Engineer: The target is the Spo0A C-terminal domain-containing protein from Eubacteriales.

Target sequence: MTQERIFEELNRIGVPTNVQGRYYIETALDWILRQPGHRYAITKELYPMVAKIYGVTANNVERAIRHAIANAFTRGNVEYLNRYFGYTVDSRKDKPTNSEFLTMVARRLQMKGENQHDPDQQS

Starting minibinder: SMYEKIIEYMDFASKLARIVLLKLGKLNEAGSKKLRKNLADVLRELLKNSGLASLATDAEVDQMIKDIVAEKKAEVIAEQ

The predicted pose of the binder on its target:
Amino acid sequence: MTQERIFEELNRIGVPTNVQGRYYIETALDWILRQPGHRYAITKELYPMVAKIYGVTANNVERAIRHAIANAFTRGNVEYLNRYFGYTVDSRKDKPTNSEFLTMVARRLQMKGENQHDPDQQS
Amino acid sequence: SMYEKIIEYMDFASKLARIVLLKLGKLNEAGSKKLRKNLADVLRELLKNSGLASLATDAEVDQMIKDIVAEKKAEVIAEQ
């Protein structure tokens, strides 16, 4: 419920603010965070929900999110991303899938409500 | 509480309405009708996922969304 926290976190990760996938990621994270404990199917629930709101197709949502994530991992702060996701992130290695990215960011936003200045706080 | 959940979901719908109105320019009547339909569908699905589908009828959801979209349209217009 912290739209500002989502916005600021995506900025720190390096997701560009001027691409459609940015809006889709923000909406997706907000939707996830309002349903703690709800196990969702990204293809059956999340993509159709976002697509409906923005008047696009679920495939367009998937591709736009994937491209926004790719931009973040190509241009973003690699050191922050490595600490953030709790595994090695390298532009030569695989970027997270849409599902992995959304899950990890949502988890970190929940945990950061407890301690914003300690990035080694992991669940 | 169940009623706290519906308030949170209405807040989500409000934020989405504002984003769509600012980003996509959904200020004409046809666009507003589509936005209302789509937000109502999303709100009903959120209630269903939470086991709260009986908390609001389809008509009550439609009215809540209609009020939200009208409010956000007025806000967006006033900011221009």
């Amino acid at each position: 419920m912290t739209q500002e926290r989502i916005f600021e976190e995506l900025n720190r990760i390096g997701v560009p603010t001027n691409v459609q996938g940015r809006y889709y990621i923000e909406t997706a994270l907000d939707w996830i965070l309002r349903q703690p404990g709800h196990r969702y199917a990204i293809t059956k629930e999340l993509y159709p929900m976002v697509a409906k709101i923005y008047g696009v197709t679920a495939n367009n949502v998937e591709r736009a999110i994937r491209h926004a994530i790719a931009n973040a991992f190509t241009r973003g702060n690699v050191e922050y991303l490595n600490r953030y996701f709790g595994y090695t992130v390298d532009s030569r290695k695989d970027k997270p899938t849409n599902s992995e990215f959304l899950t990890m960011v949502a988890r970190r936003l929940q945990m950061k409500g407890e301690n914003q200045h300690d990035p080694d706080q992991q669940s | 509480s169940m009623y706290e959940k519906i308030i949170e979901y209405m807040d989500f719908a409000s934020k989405l309405a504002r984003i769509v109105l600012l980003k996509l320019g959904k200020l004409n009547e046809a666009g507003s009708k589509k936005l209302r339909k789509n937000l109502a569908d999303v709100l009903r699905e959120l209630l269903k996922n939470s086991g709260l589908a009986s908390l609001a009828t389809d008509a009550e959801v439609d009215q809540m969304i209609k009020d939200i979209v009208a409010e956000k349209k007025a806000e967006v217009i006033a900011e221009q």

Analyst: All structures and binding effects here are computed, not measured.

Engineer: The first step is E8→D + I19→P, in the binder's first helix. E8 makes a backbone hydrogen bond with target R34, and I19 rests on target Y54. True or false: predicted binding weakens.

Analyst: False; it holds about level, so the starting design remains the running best. D8 adds a salt bridge to R34, while helix-disrupting proline loses Y54. The effects may cancel.

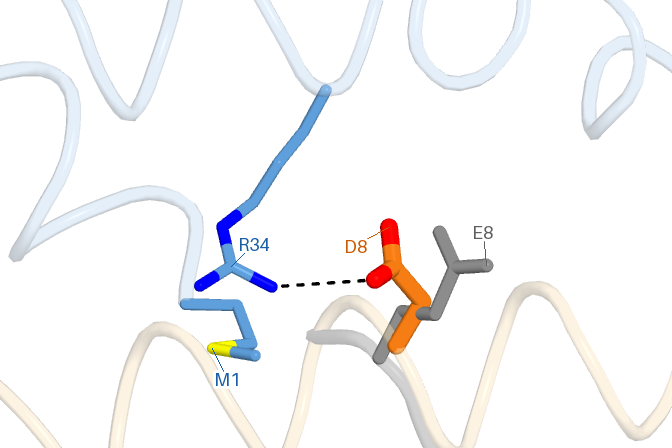
E8→D near target M1 and R34, with the old side chain gray, the new one orange and target residues blue. Each close-up shows one of several predicted models, with close polar atoms joined by dashes; the discussion ignores those that don't recur across predictions.

Engineer: Binder Y9 grazes target R34 and Q35, and L39, in the second helix, contacts target I53. Is binding predicted to improve with Y9→F + L39→S?

Analyst: No, it is far worse, with no reliable placement on the target. Losing leucine's hydrophobic contact is a plausible cause, but the edits aren't separated.

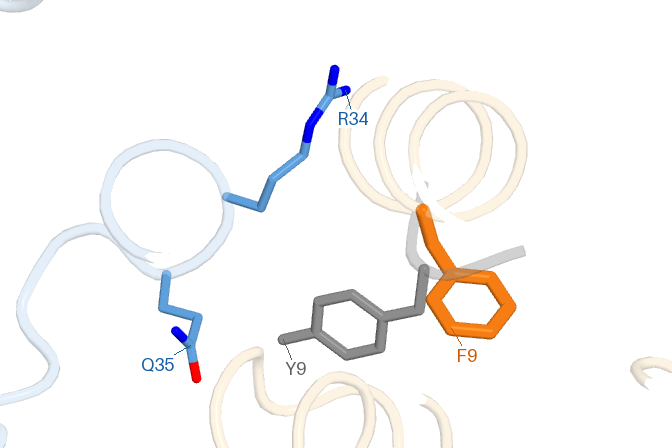
Y9→F beside target R34 and Q35.

Engineer: Binder L46, in the second helix, lies against target W31 and Q35. Is L46→S a predicted downgrade?

Analyst: Yes, a large one, and the binding arrangement becomes uncertain. Serine is probably too small and polar to cover the tryptophan.

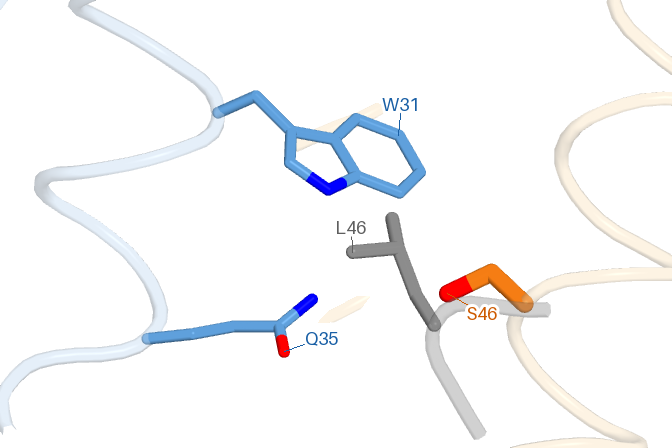
L46→S beside target W31 and Q35.

Engineer: Binder K15 touches target Q3 and sits near the like-charged R34. What is the expected effect of K15→M?

Analyst: Much weaker predicted binding, with no dependable pose. Removing repulsion might seem helpful, so the contacts don't explain this.

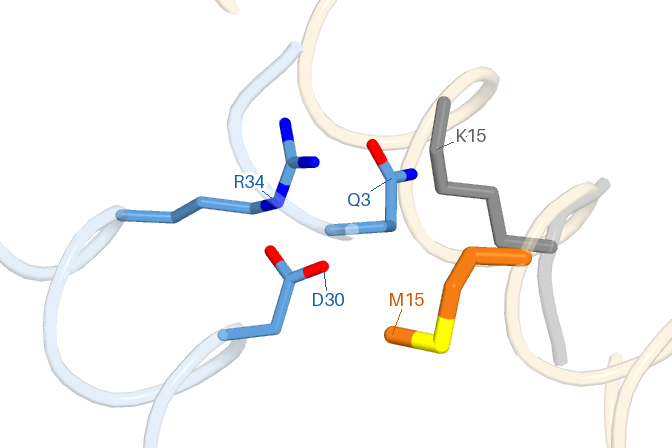
K15→M near target Q3, D30 and R34.

Engineer: Binder D11 forms a salt bridge with target R34, and I19 meets Y54. True or false: D11→K + I19→K lowers predicted binding.

Analyst: True, sharply, and no convincing complex emerges. Added positive charge near R34 could contribute, but neither edit can be singled out.

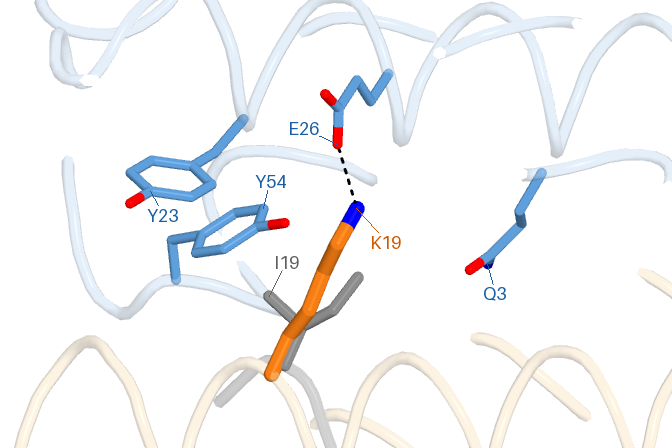
I19→K near target Q3, Y23, E26 and Y54.

Engineer: Binder F12 nestles against target D30, W31 and R34, with K15 nearby on Q3. Does F12→H + K15→R improve predicted binding?

Analyst: No, it is far worse, without a trustworthy pose. Histidine's smaller, polar ring may suit that patch poorly, though arginine could share the blame.

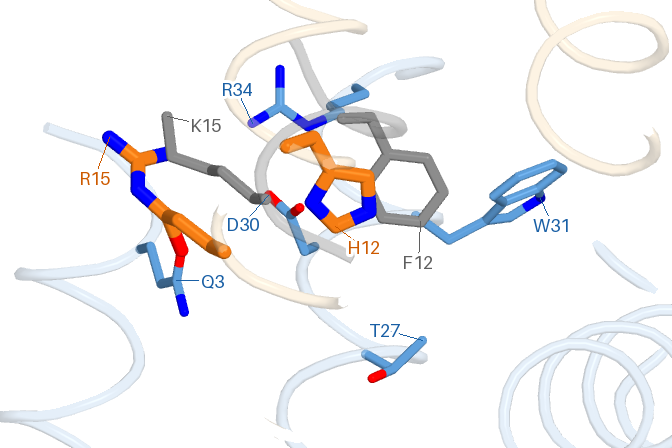
F12→H + K15→R near target Q3, D30, W31 and R34.

Engineer: Binder Y9 brushes target R34 and Q35, and I19 contacts Y54. Should Y9→D + I19→P count as a predicted downgrade?

Analyst: Yes, a severe one, leaving the pose unresolved. P19 is tolerated in the first step, so suspicion falls on D9 or the combination.

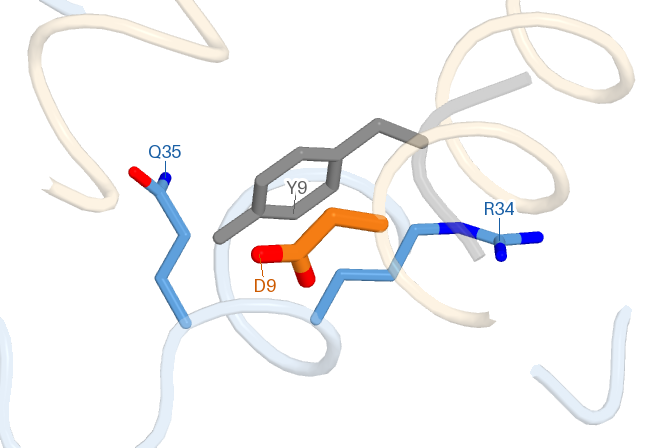
Y9→D near target R34 and Q35, with the variant overlaid on the earlier design's pose.

Engineer: Now E8→D alone, where the glutamate has its backbone hydrogen bond to target R34. What effect is expected?

Analyst: Stronger predicted binding, making this the running best. D8 keeps that bond, packs against R34 and forms a salt bridge with it. The shorter side chain apparently positions its charge better, which suggests that proline offsets this gain in the first step.

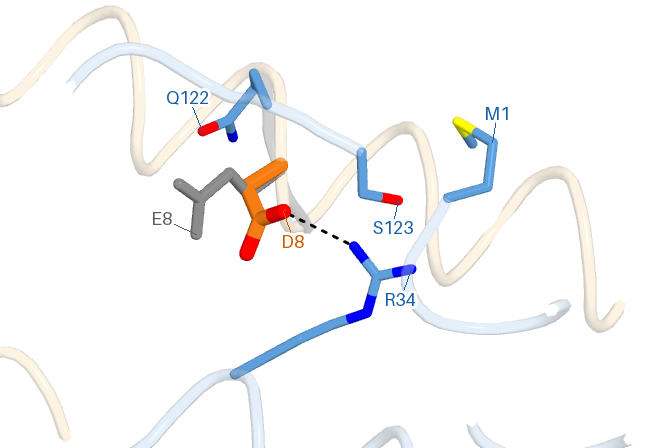
E8→D with target M1, R34, Q122 and S123.

Engineer: Binder F12 covers target D30, W31 and R34, and V20 touches I53. True or false: F12→K + V20→L weakens predicted binding.

Analyst: True, greatly, and no pose is credible. Lysine replaces a hydrophobic ring with positive charge beside R34, a likely mismatch, though L20 might also crowd I53.

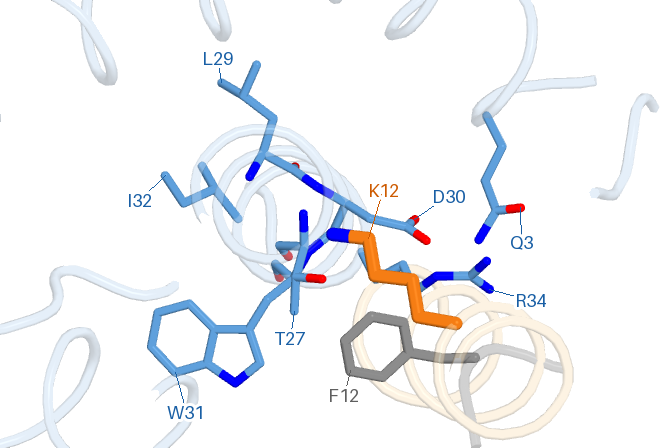
F12→K near target D30, W31 and R34, with the variant overlaid on the earlier design's pose.

Engineer: Binder E45 and S50, in the second helix, have no lasting target contact. Is binding predicted to improve with E45→Q + S50→A?

Analyst: Yes, and both edits join the running best. Q45 just reaches the target's own E45, which gains a hydrogen bond from binder N49. A50 still makes no steady contact. Removing a negative charge near that glutamate may help, as may alanine's preference for helices.

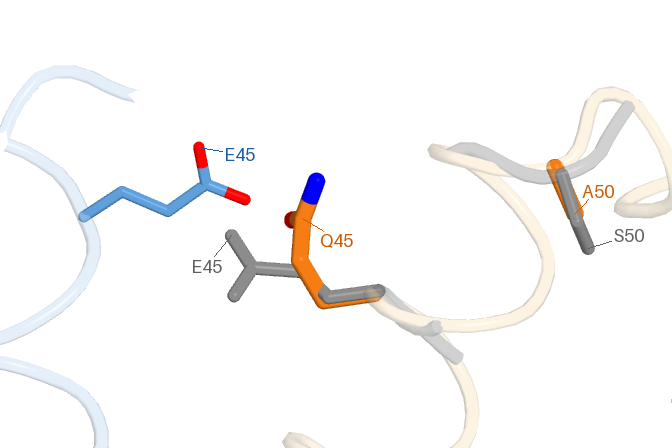
E45→Q + S50→A on the binder, with the target's E45.

Engineer: Binder I7, in the first helix, and K34, in the second, don't engage the target. Is I7→E + K34→Q a predicted downgrade?

Analyst: No, a lateral move, and it isn't kept. The new residues stay off the interface too, which probably explains it.

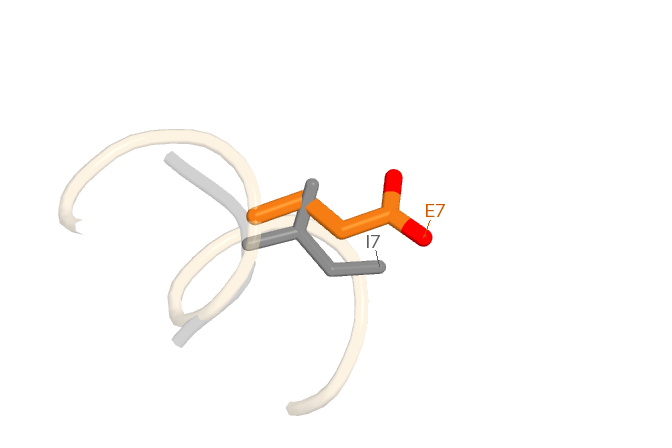
I7→E, with no target residue close enough to draw.

Engineer: Binder D8 has its salt bridge to target R34, and F12 lies on D30, W31 and R34. What should I expect from D8→E + F12→Y?

Analyst: A large predicted loss. E8 retains only the backbone hydrogen bond. Y12 keeps the ring contacts and hydrogen-bonds to the target's T27 backbone, but binder K15, L16 and L39 lose their packing on Q3, T27 and I53, respectively. The hydroxyl may shift the binder, on top of undoing the D8 gain.

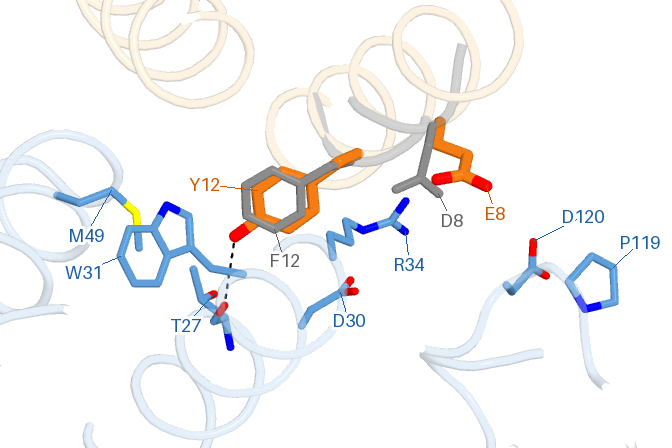
D8→E + F12→Y near target T27, D30, W31 and R34.

Engineer: Binder F12 sits on that same patch, and L46 currently touches target Q35. True or false: F12→L + L46→I reduces predicted binding.

Analyst: True, by a lot. L12 keeps phenylalanine's partners, I46 trades Q35 for W31, and binder I19 moves from Y54 to Y23. D8's salt bridge and binder N49's hydrogen bond to H38 disappear. The altered shapes seem to unsettle the wider fit.

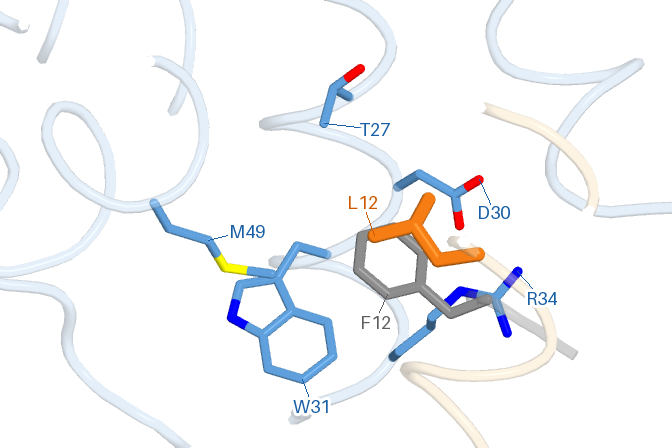
F12→L near target T27, D30, W31, R34 and M49.

Engineer: Binder K26 is in a loop, without steady target contact. Does K26→L improve predicted binding?

Analyst: No, it is about the same, and K26 stays. Leucine finds no partner either, so its hydrophobicity presumably adds nothing.

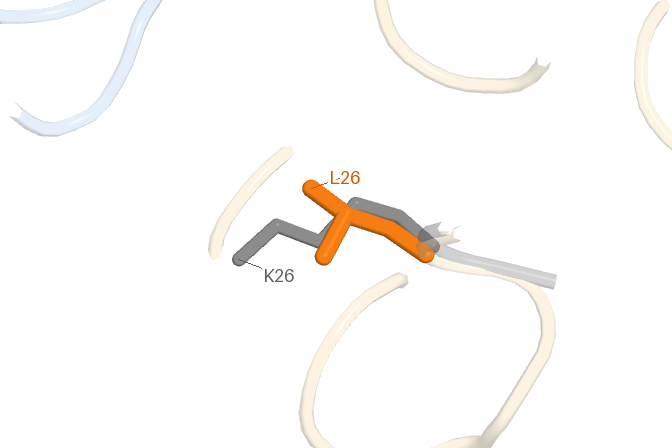
K26→L, with no target residue within drawing range.

Engineer: Binder K15 contacts target Q3 near R34, and L46 contacts Q35. Is K15→N + L46→V a predicted downgrade?

Analyst: Yes. V46 still meets Q35, but N15 only skims Q3, D30 and R34. Both side chains are shorter, so either may leave the interface less well filled.

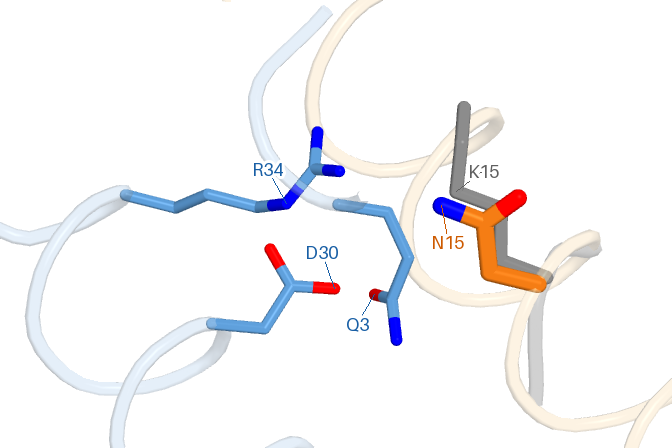
K15→N near target Q3, D30 and R34.

Engineer: Binder L16 presses on target T27 and I53, and I19 on Y54. What is the expected effect of L16→A + I19→T?

Analyst: Better predicted binding, and the pair enters the running best. A16 keeps I53, and T19 touches both Y23 and Y54. Binder F12 now reaches T27 and I53, while D11 packs against R34. Smaller side chains may let the helix settle closer, though neither edit earns the credit alone.

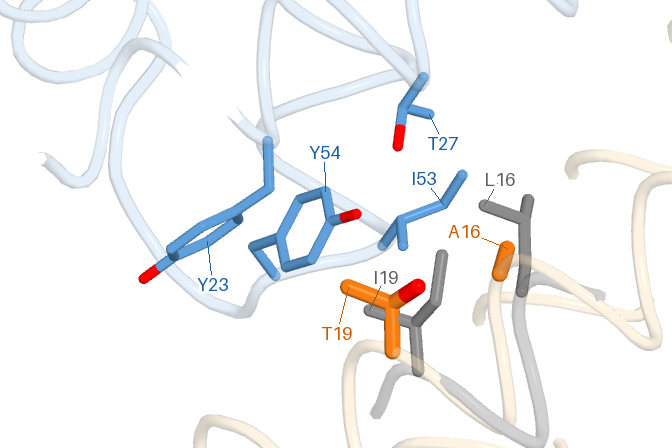
L16→A + I19→T with target Y23, T27, I53 and Y54.

Engineer: Binder F12 now spans target T27, D30, W31, R34 and I53. True or false: F12→H alone weakens predicted binding.

Analyst: True, markedly. H12 hydrogen-bonds to D30 and still meets W31 and R34, but loses T27 and I53. The polar bond apparently cannot replace phenylalanine's hydrophobic fit.

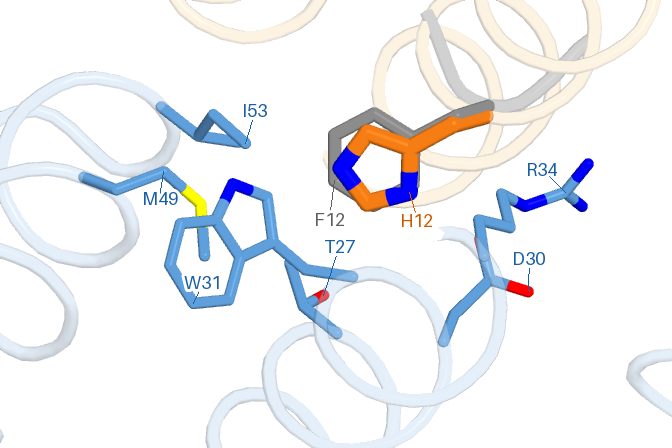
F12→H near target T27, D30, W31, R34 and I53.

Engineer: Binder D11 packs against target R34 and pairs with its charge. Is binding predicted to improve with D11→K?

Analyst: No, it is about level, and D11 stays. K11 gives up R34 for a backbone hydrogen bond with Q3. Binder K15 is no longer near R34's charge, and D41 stops packing on target K52. These shifts may balance, with D8 still holding R34.

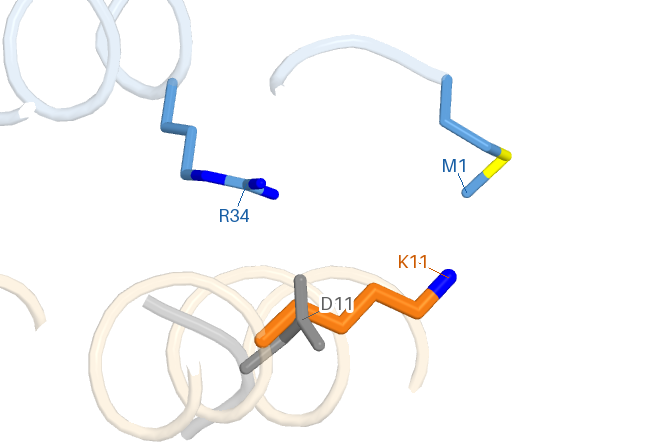
D11→K near target M1 and R34.

Engineer: Binder T19 touches target Y23 and Y54. Is T19→K a predicted downgrade?

Analyst: No, a sideways move, so T19 stays. K19 keeps both tyrosines, hydrogen-bonds to Q3 and forms a salt bridge with E26, but binder L24 loses Y54, perhaps offsetting that. Each lysine from the fifth step is thus tolerated singly here, so that earlier loss may reflect their combination or the older background.

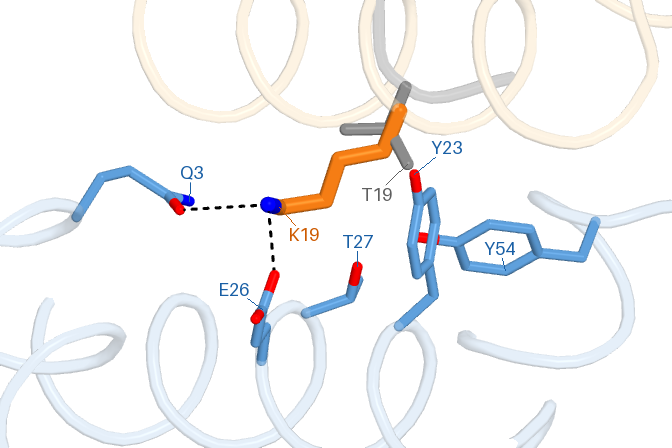
T19→K near target Q3, Y23, E26 and Y54.

Engineer: Which design is best overall?

Analyst: The one carrying E8→D + L16→A + I19→T + E45→Q + S50→A. It is predicted to bind far better than the start, with a confidently modelled interface.

Final sequence: SMYEKIIDYMDFASKAARTVLLKLGKLNEAGSKKLRKNLADVLRQLLKNAGLASLATDAEVDQMIKDIVAEKKAEVIAEQ

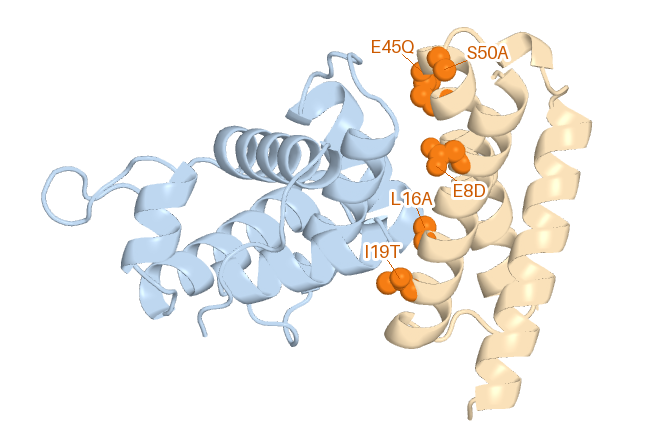
The final complex, with the target pale blue, the binder pale orange and changed side chains as orange spheres.

Engineer: What does this target want from a binder?

Analyst: The predictions favor phenylalanine at binder position 12, against target W31 and its neighbors, and aspartate at 8 for target R34. D11 also pairs with R34 but appears replaceable. They favor keeping lysine at 15, for unclear reasons, and leucine at 46, over W31 and Q35.

The target's M49, I53 and Y54 are met by hydrophobic binder residues V20, L24, L39 and V42. Small side chains at 16 and 19 are favored as a pair, though 19 also accepts lysine. Binder N38 and D41 hold target K52, while N49 hydrogen-bonds to target Q35, H38 and E45, the last bond arriving with binder Q45 and A50.

The predictions argue against histidine at 12 and serine at 46, and every other variant altering either position also fares worse. Edits at binder 7, 26 and 34, away from the interface, bring no predicted gain.